Tuning a minibinder against a Gluconacetobacter TldD/PmbA family protein

Target, possibly a single domain of the protein: MKRNSSDLALNAARAAARRYGSEAVIFEDLAIGDRFCFAGGSSETICIKIRRKRYSLDGRVCYATATRAVLRAGG

Starting binder, 94 residues: MSKKLVKKFAKLMKKMIKLYEKNRSNLSKKDYNFMYENAKSIEENGLQEYLLESFESLKDVAEQRVNFLDFAKKIGLSEKEVNEFLDELEKELQ

Predicted structure:
């Protein structure tokens, strides 16, 4: 099964994410275990990607779309 | 996902938003961050997609039950109502 329209949407989201800086990526691009904050949100709110479309925020498992713009946090 | 269940979720979220606004001065930064990020996700993806993606499996329902019950308790939303909704959702996933 092909997802050509999905790939186009991801690339468009990556291009849109660059408005937050050259290092901005989308949630899909993070590795499991990566620390990050949402682009445009508080840089003090540190999240951890725990699995596809899921991240940990303050110990809570939360959902994020693949296309959300994010900034990797130091590590 | 049935239209009835989506309507129930919409009603539950309306109640949650109202109670959150009444109680937000008593909530921690962590509770604000949780509500803000979920509201942002609903705004960007729509309620139906948020529901389908956040409760994709029985594991997801279990994880979200913890989140919603903890939050409901803090803002005074009926835990029984939350549990009843999630129980119906689990039935549809089976």
């Amino acid at each position: 099964m092909k997802r050509n329209s999905s790939d186009l949407a991801l690339n468009a989201a990556r291009a849109a994410a660059r408005r937050y800086g050259s290092e901005a990526v989308i949630f899909e691009d993070l590795a499991i275990g990566d620390r990050f904050c949402f682009a445009g949100g508080s840089s003090e709110t540190i999240c951890i990607k725990i699995r596809r479309k899921r991240y940990s925020l303050d110990g809570r498992v939360c959902y994020a779309t693949a296309t959300r713009a994010v900034l990797r946090a130091g590590g | 996902m049935s239209k009835k269940l989506v309507k129930k979720f919409a009603k539950l979220m309306k109640k949650m938003i109202k109670l959150y606004e009444k109680n937000r001065s008593n909530l921690s930064k962590k509770d604000y961050n949780f509500m803000y990020e979920n509201a942002k996700s609903i705004e960007e993806n729509g309620l139906q997609e948020y529901l389908l993606e956040s409760f994709e499996s029985l594991k997801d329902v279990a994880e979200q039950r913890v989140n919603f019950l903890d939050f409901a308790k803090k803002i005074g939303l009926s835990e029984k109502e939350v549990n009843e909704f999630l129980d119906e959702l689990e039935k549809e996933l089976q």

The site spans target strands and loops, with basic residues (R51, K53, R54, R60, R68) alongside a less polar surface (F38, L57, V61, C62, Y63, A64). The binder meets it with helices 2, 3 and 4. Each mutant is made from, and compared with, the best design so far, called the reference. All structures and outcomes are model predictions, untested by experiment.

Problem: Binder D31, in helix 2, forms a salt bridge with target R60. Does D31P improve predicted recognition of the target?

Solution: No, predicted recognition worsens, and no reliable binding arrangement emerges. Proline removes the charge and may also distort the helix.

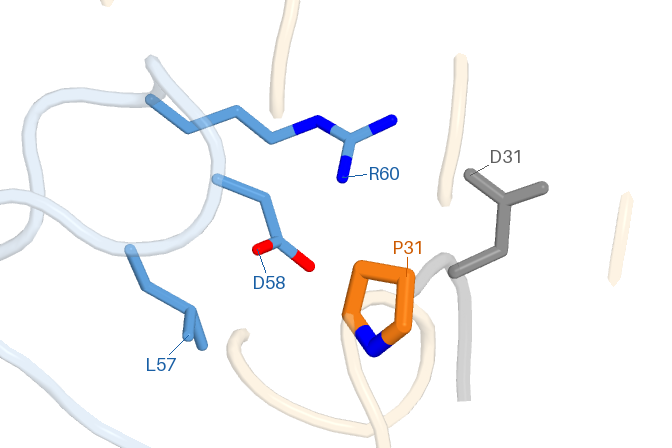
D31P near target L57, D58 and R60, with the old side chain gray, the new one orange and target residues blue. These views use one predicted model apiece and draw its polar contacts as dashes; only those that persist from model to model count as bonds in the text.

Problem: Leucine suits a helix but cannot make that salt bridge to target R60. Does D31L leave modelled binding intact?

Solution: No, it impairs modelled binding, and the binder's placement is uncertain. This points to the lost charge more than to helix stability.

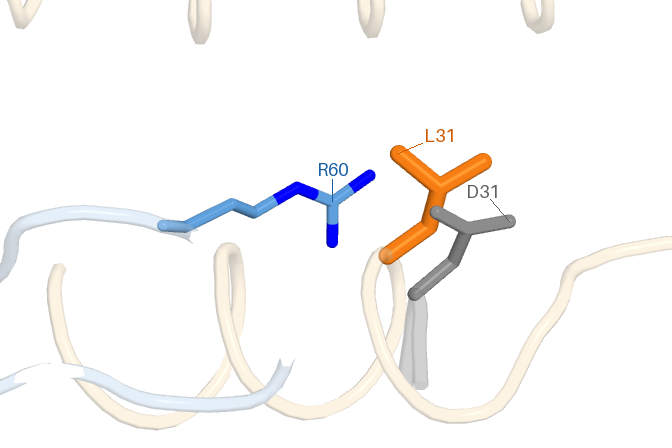
D31L, overlaid on the reference pose, beside target R60.

Problem: Binder E56, in a loop, only grazes target R52 and R54. Suppose E56D were present. Would the binder be predicted to become a poorer one?

Solution: Yes, a poorer one is predicted, with no dependable pose. The charge is conserved, and such faint contacts do not explain the loss.

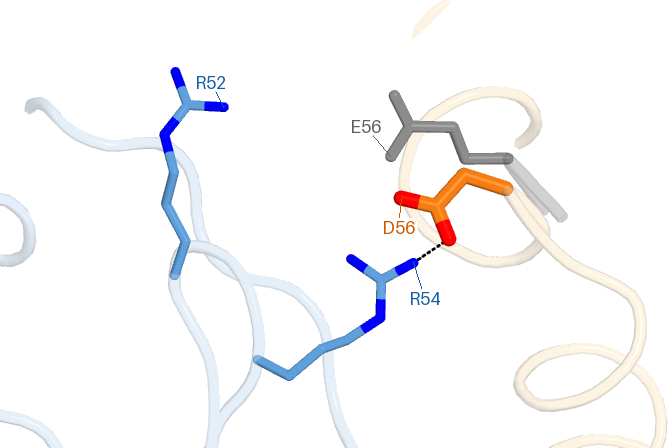
E56D with target R52 and R54.

Problem: D31I puts a branched, nonpolar side chain in place of the acid paired with target R60. Would you expect a stronger or weaker binder?

Solution: Weaker, in the prediction, and not convincingly docked. Proline, leucine and isoleucine all lose here, suggesting that the acid itself matters.

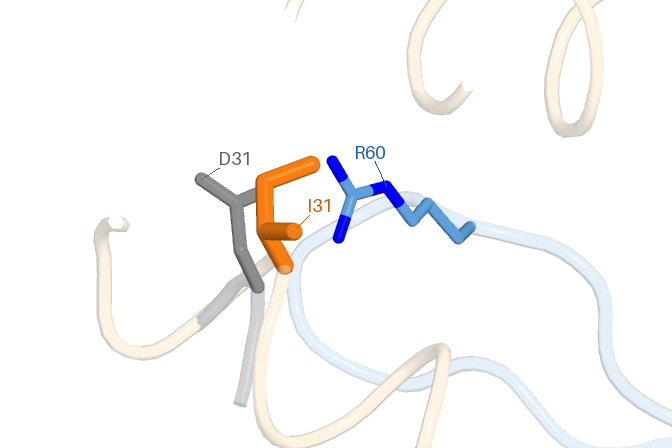
D31I, overlaid on the reference pose, beside target R60.

Problem: Binder D60, in helix 4, forms salt bridges with target R51 and R54. Does D60I confer better predicted recognition?

Solution: No, predicted recognition declines, and the complex is poorly defined. Isoleucine probably deprives these arginines of a countercharge.

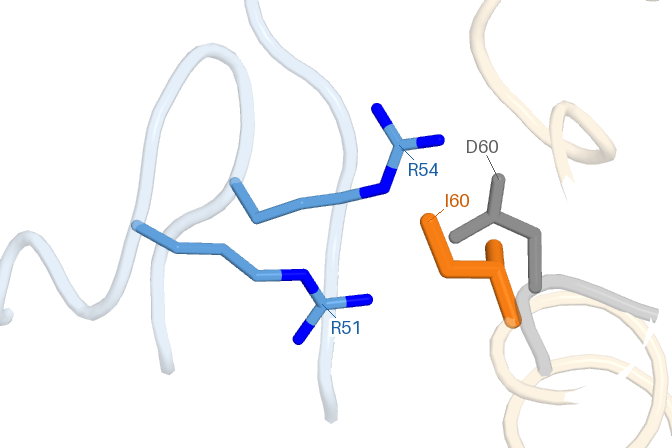
D60I, overlaid on the reference pose, with target R51 and R54.

Problem: Binder E49, in helix 3, has no persistent target contact, while Q64, in helix 4, hydrogen bonds to the backbone of target V61. Do E49V and Q64I together leave computed binding intact?

Solution: No, they impair computed binding and leave the pose in doubt. Isoleucine's side chain cannot make that hydrogen bond, but either mutation could be responsible.

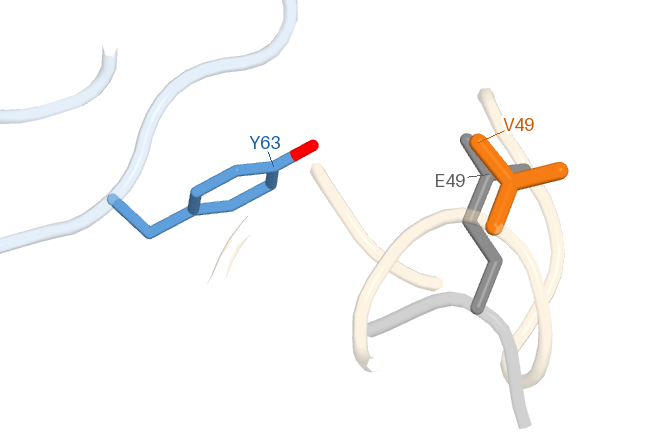
E49V with target Y63.

Problem: Suppose E49F alone placed an aromatic ring at that noncontacting position. Would you expect a poorer binder?

Solution: Yes, the model gives a poorer one, without a trustworthy placement. Contacts offer no explanation, though losing negative charge near a basic site may matter.

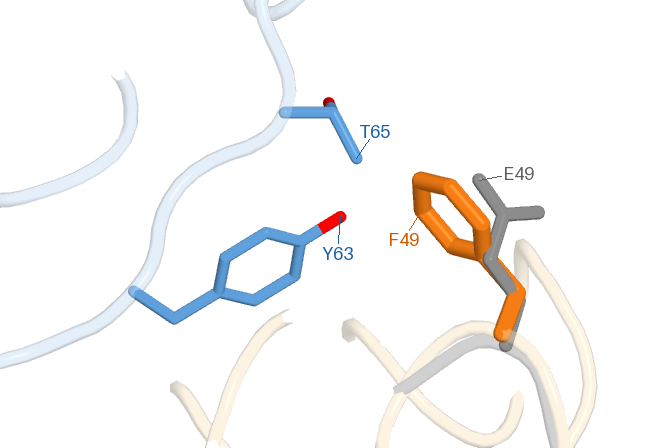
E49F, overlaid on the reference pose, with target Y63 and T65.

Problem: Binder S54, in helix 3, lightly brushes target R54 and Y63. If S54A were made, would the predicted binder be stronger or weaker?

Solution: Stronger, as modelled, and this mutant becomes the reference. A54 makes a backbone hydrogen bond to target R54, and binder N33 and E53 gain hydrogen bonds to target Y55 and Y63, respectively. Alanine favors helices and may settle this segment against the target.

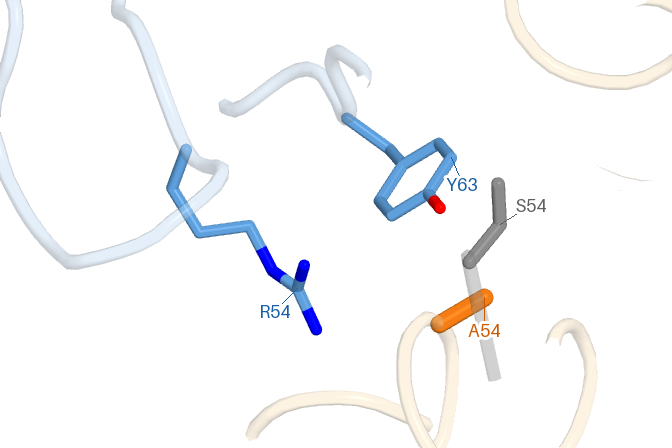
S54A with target R54 and Y63.

Problem: In this reference, binder E44, in helix 2, hydrogen bonds to target T67. Does E44L improve modelled recognition?

Solution: No, modelled recognition worsens sharply, with no clear docking arrangement. Losing both a hydrogen bond acceptor and a negative charge is a plausible cause.

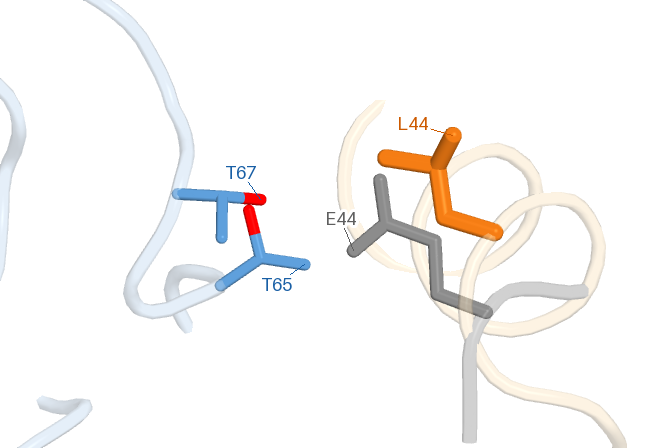
Binder E44L with target T65 and T67.

Problem: In helix 2, binder E37 lies against target F38, A64 and R68, pairs with the charge of R68 and hydrogen bonds to the T65 backbone. Binder S41 touches and hydrogen bonds to target Y63. Do E37Q and S41E leave predicted binding intact?

Solution: Yes, and predicted binding improves, so both join S54A in the reference. E41 takes over the bonds to target T65 and R68 while resting against Y63, A64 and R68. Q37 touches target F38 and L57 and hydrogen bonds to R68. Binder K30, D31 and F34 gain contacts with target R60, although the K30 salt bridge to target D58 is lost, as are the hydrogen bonds from binder N33 and E44 to target Y55 and T67. The acid may be better placed one helical turn along, but neither mutation can be credited alone.

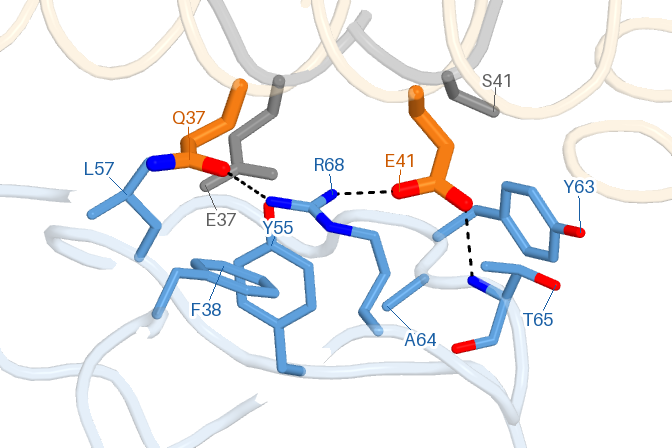
E37Q and S41E, with the earlier binder overlaid on the new pose, among target F38, Y55, L57, Y63, A64, T65 and R68.

Problem: Binder E41 now engages target Y63, A64, T65 and R68, and binder Y50, in helix 3, leans on target Y63. Suppose E41N and Y50E were present. Would the predicted binder be poorer?

Solution: Yes, far poorer in the model, which cannot place it reliably. Asparagine cannot form the salt bridge and glutamate lacks the aromatic ring, so either or both may contribute.

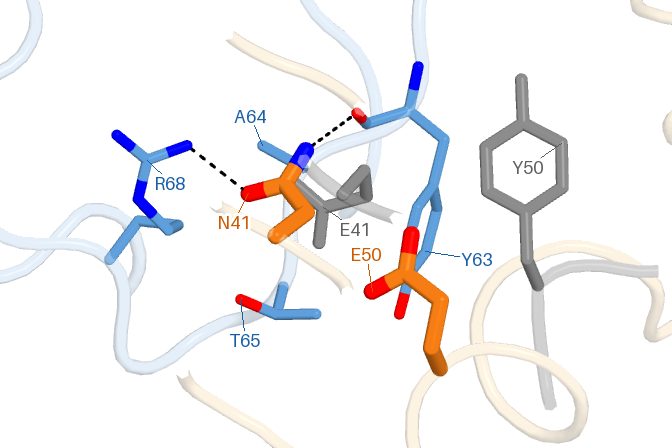
E41N and Y50E with target Y63, A64, T65 and R68.

Problem: Binder E53, in helix 3, has a salt bridge to target K53, a backbone hydrogen bond to R54 and contact with Y63. If E53V were made, would you expect a stronger or weaker binder?

Solution: Weaker, by prediction. Valine keeps the backbone bond and the contact with target Y63, so the missing salt bridge is the likely cost. Elsewhere, binder E44 meets target T65, and binder Q37 leaves target L57.

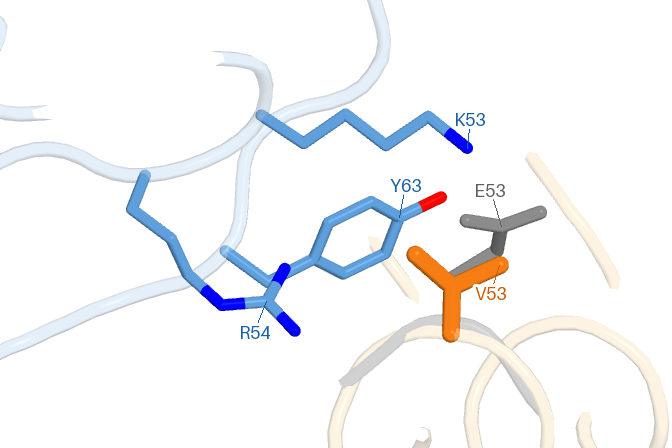
E53V with target K53, R54 and Y63.

Problem: In helix 2, binder K30 touches target D58 and makes a backbone hydrogen bond to R60, while binder F34 sits against target R60 and C62. Do K30R and F34M confer improved computed recognition?

Solution: No, computed recognition is much worse, and the pose becomes unreliable. Charge and nonpolar character are preserved, so shape probably matters at one or both positions.

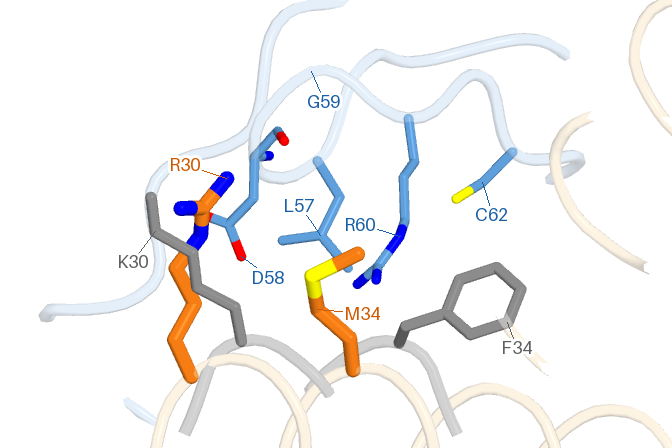
K30R and F34M, overlaid on the reference pose, with target L57, D58, G59, R60 and C62.

Problem: K30Y replaces only the lysine beside target D58 and R60. Does it leave predicted binding intact?

Solution: No, it severely impairs predicted binding. Y30 still touches target D58, but the backbone bond to R60 disappears and the binder shifts. Binder F34 and N67 lose their packing against target R60, and binder Q37 against target L57, although binder A54 gains a backbone bond to target R54. The bulky, uncharged ring may push helix 2 out of position.

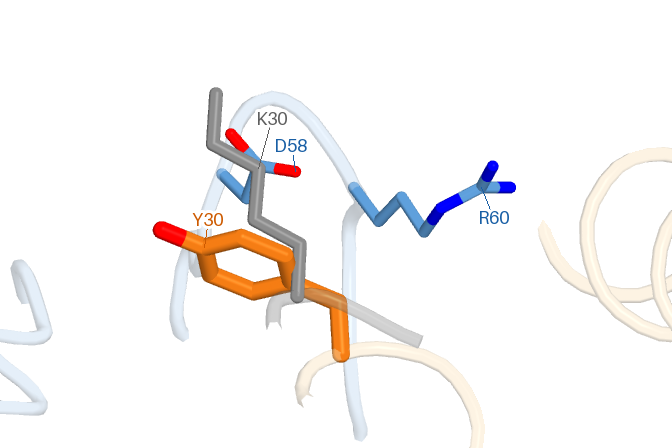
K30Y with target D58 and R60.

Problem: In helix 2, binder N33 touches target T45 and L57, while binder Q37 touches target F38 and L57 and hydrogen bonds to R68. Suppose N33E and Q37D were present. Would the modelled binder be poorer?

Solution: Yes, a much poorer one is predicted, with no credible placement. Acids may be costly beside nonpolar target F38 and L57, and aspartate may lack reach, but the mutations' effects cannot be separated.

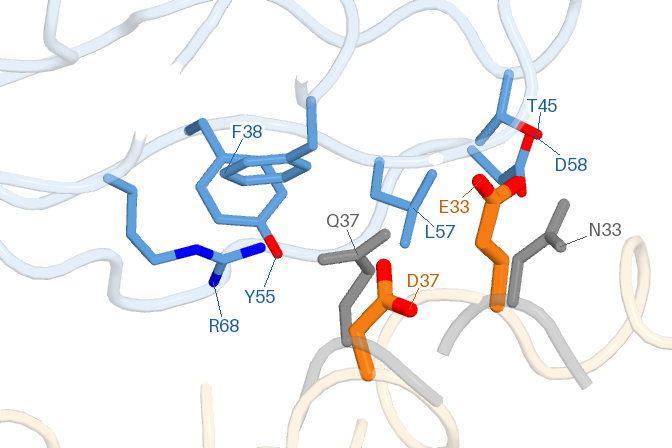
N33E and Q37D, overlaid on the reference pose, with target F38, T45, Y55, L57, D58 and R68.

Problem: Binder N38, in helix 2, makes no lasting target contact. If N38I were made, would you predict a stronger or weaker binder?

Solution: Stronger, according to the model, and it becomes the reference. I38 also makes no lasting contact, while binder K40 now meets target R68 and binder Q37 loses target L57. Direct contacts do not explain the gain, though isoleucine may improve the binder's internal packing.

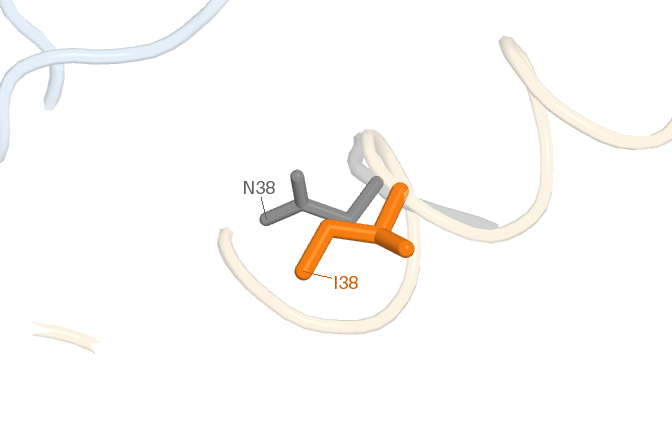
N38I, with no target residue close enough to be drawn.

The best design carries S54A, E37Q, S41E and N38I. It is predicted to be far better than the start, with a confidently modelled interface.

Final binder: MSKKLVKKFAKLMKKMIKLYEKNRSNLSKKDYNFMYQIAKEIEENGLQEYLLEAFESLKDVAEQRVNFLDFAKKIGLSEKEVNEFLDELEKELQ

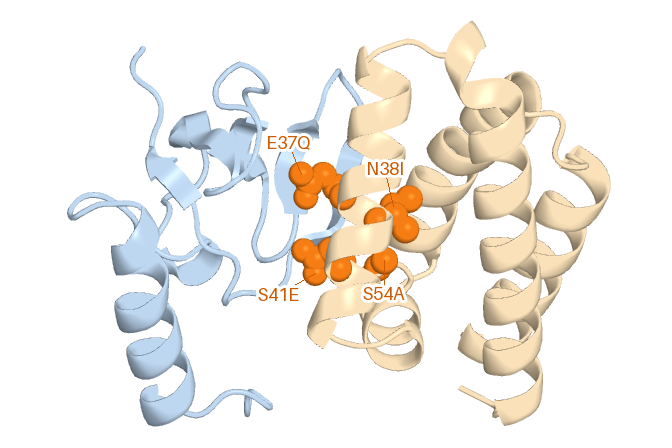
The final complex, with the target pale blue, the binder pale orange and side chains that differ from the start as orange spheres.

The predictions favor acids facing the target's basic residues: binder D31 and D70 at target R60, binder D60 at target R51 and R54, binder E63 at target R51, binder E53 at target K53, and binder E41 at target R68. Between these, the favored design sets aromatic F34 against target R60 and C62, and aromatic Y50 and small A54 against target Y63. Neutral amides complete the binder's face, with N33 and Q37 beside target L57 and F38, and Q64 and N67 bonding to the backbone of target V61.

The predictions also favor lysine at binder position 30 and isoleucine at 38, the latter away from direct contact. They disfavor trading the binder's acids for nonpolar residues, even at peripheral E44 and E49, as well as shortening E56, putting tyrosine at 30, or placing acids at 33 and 37 together.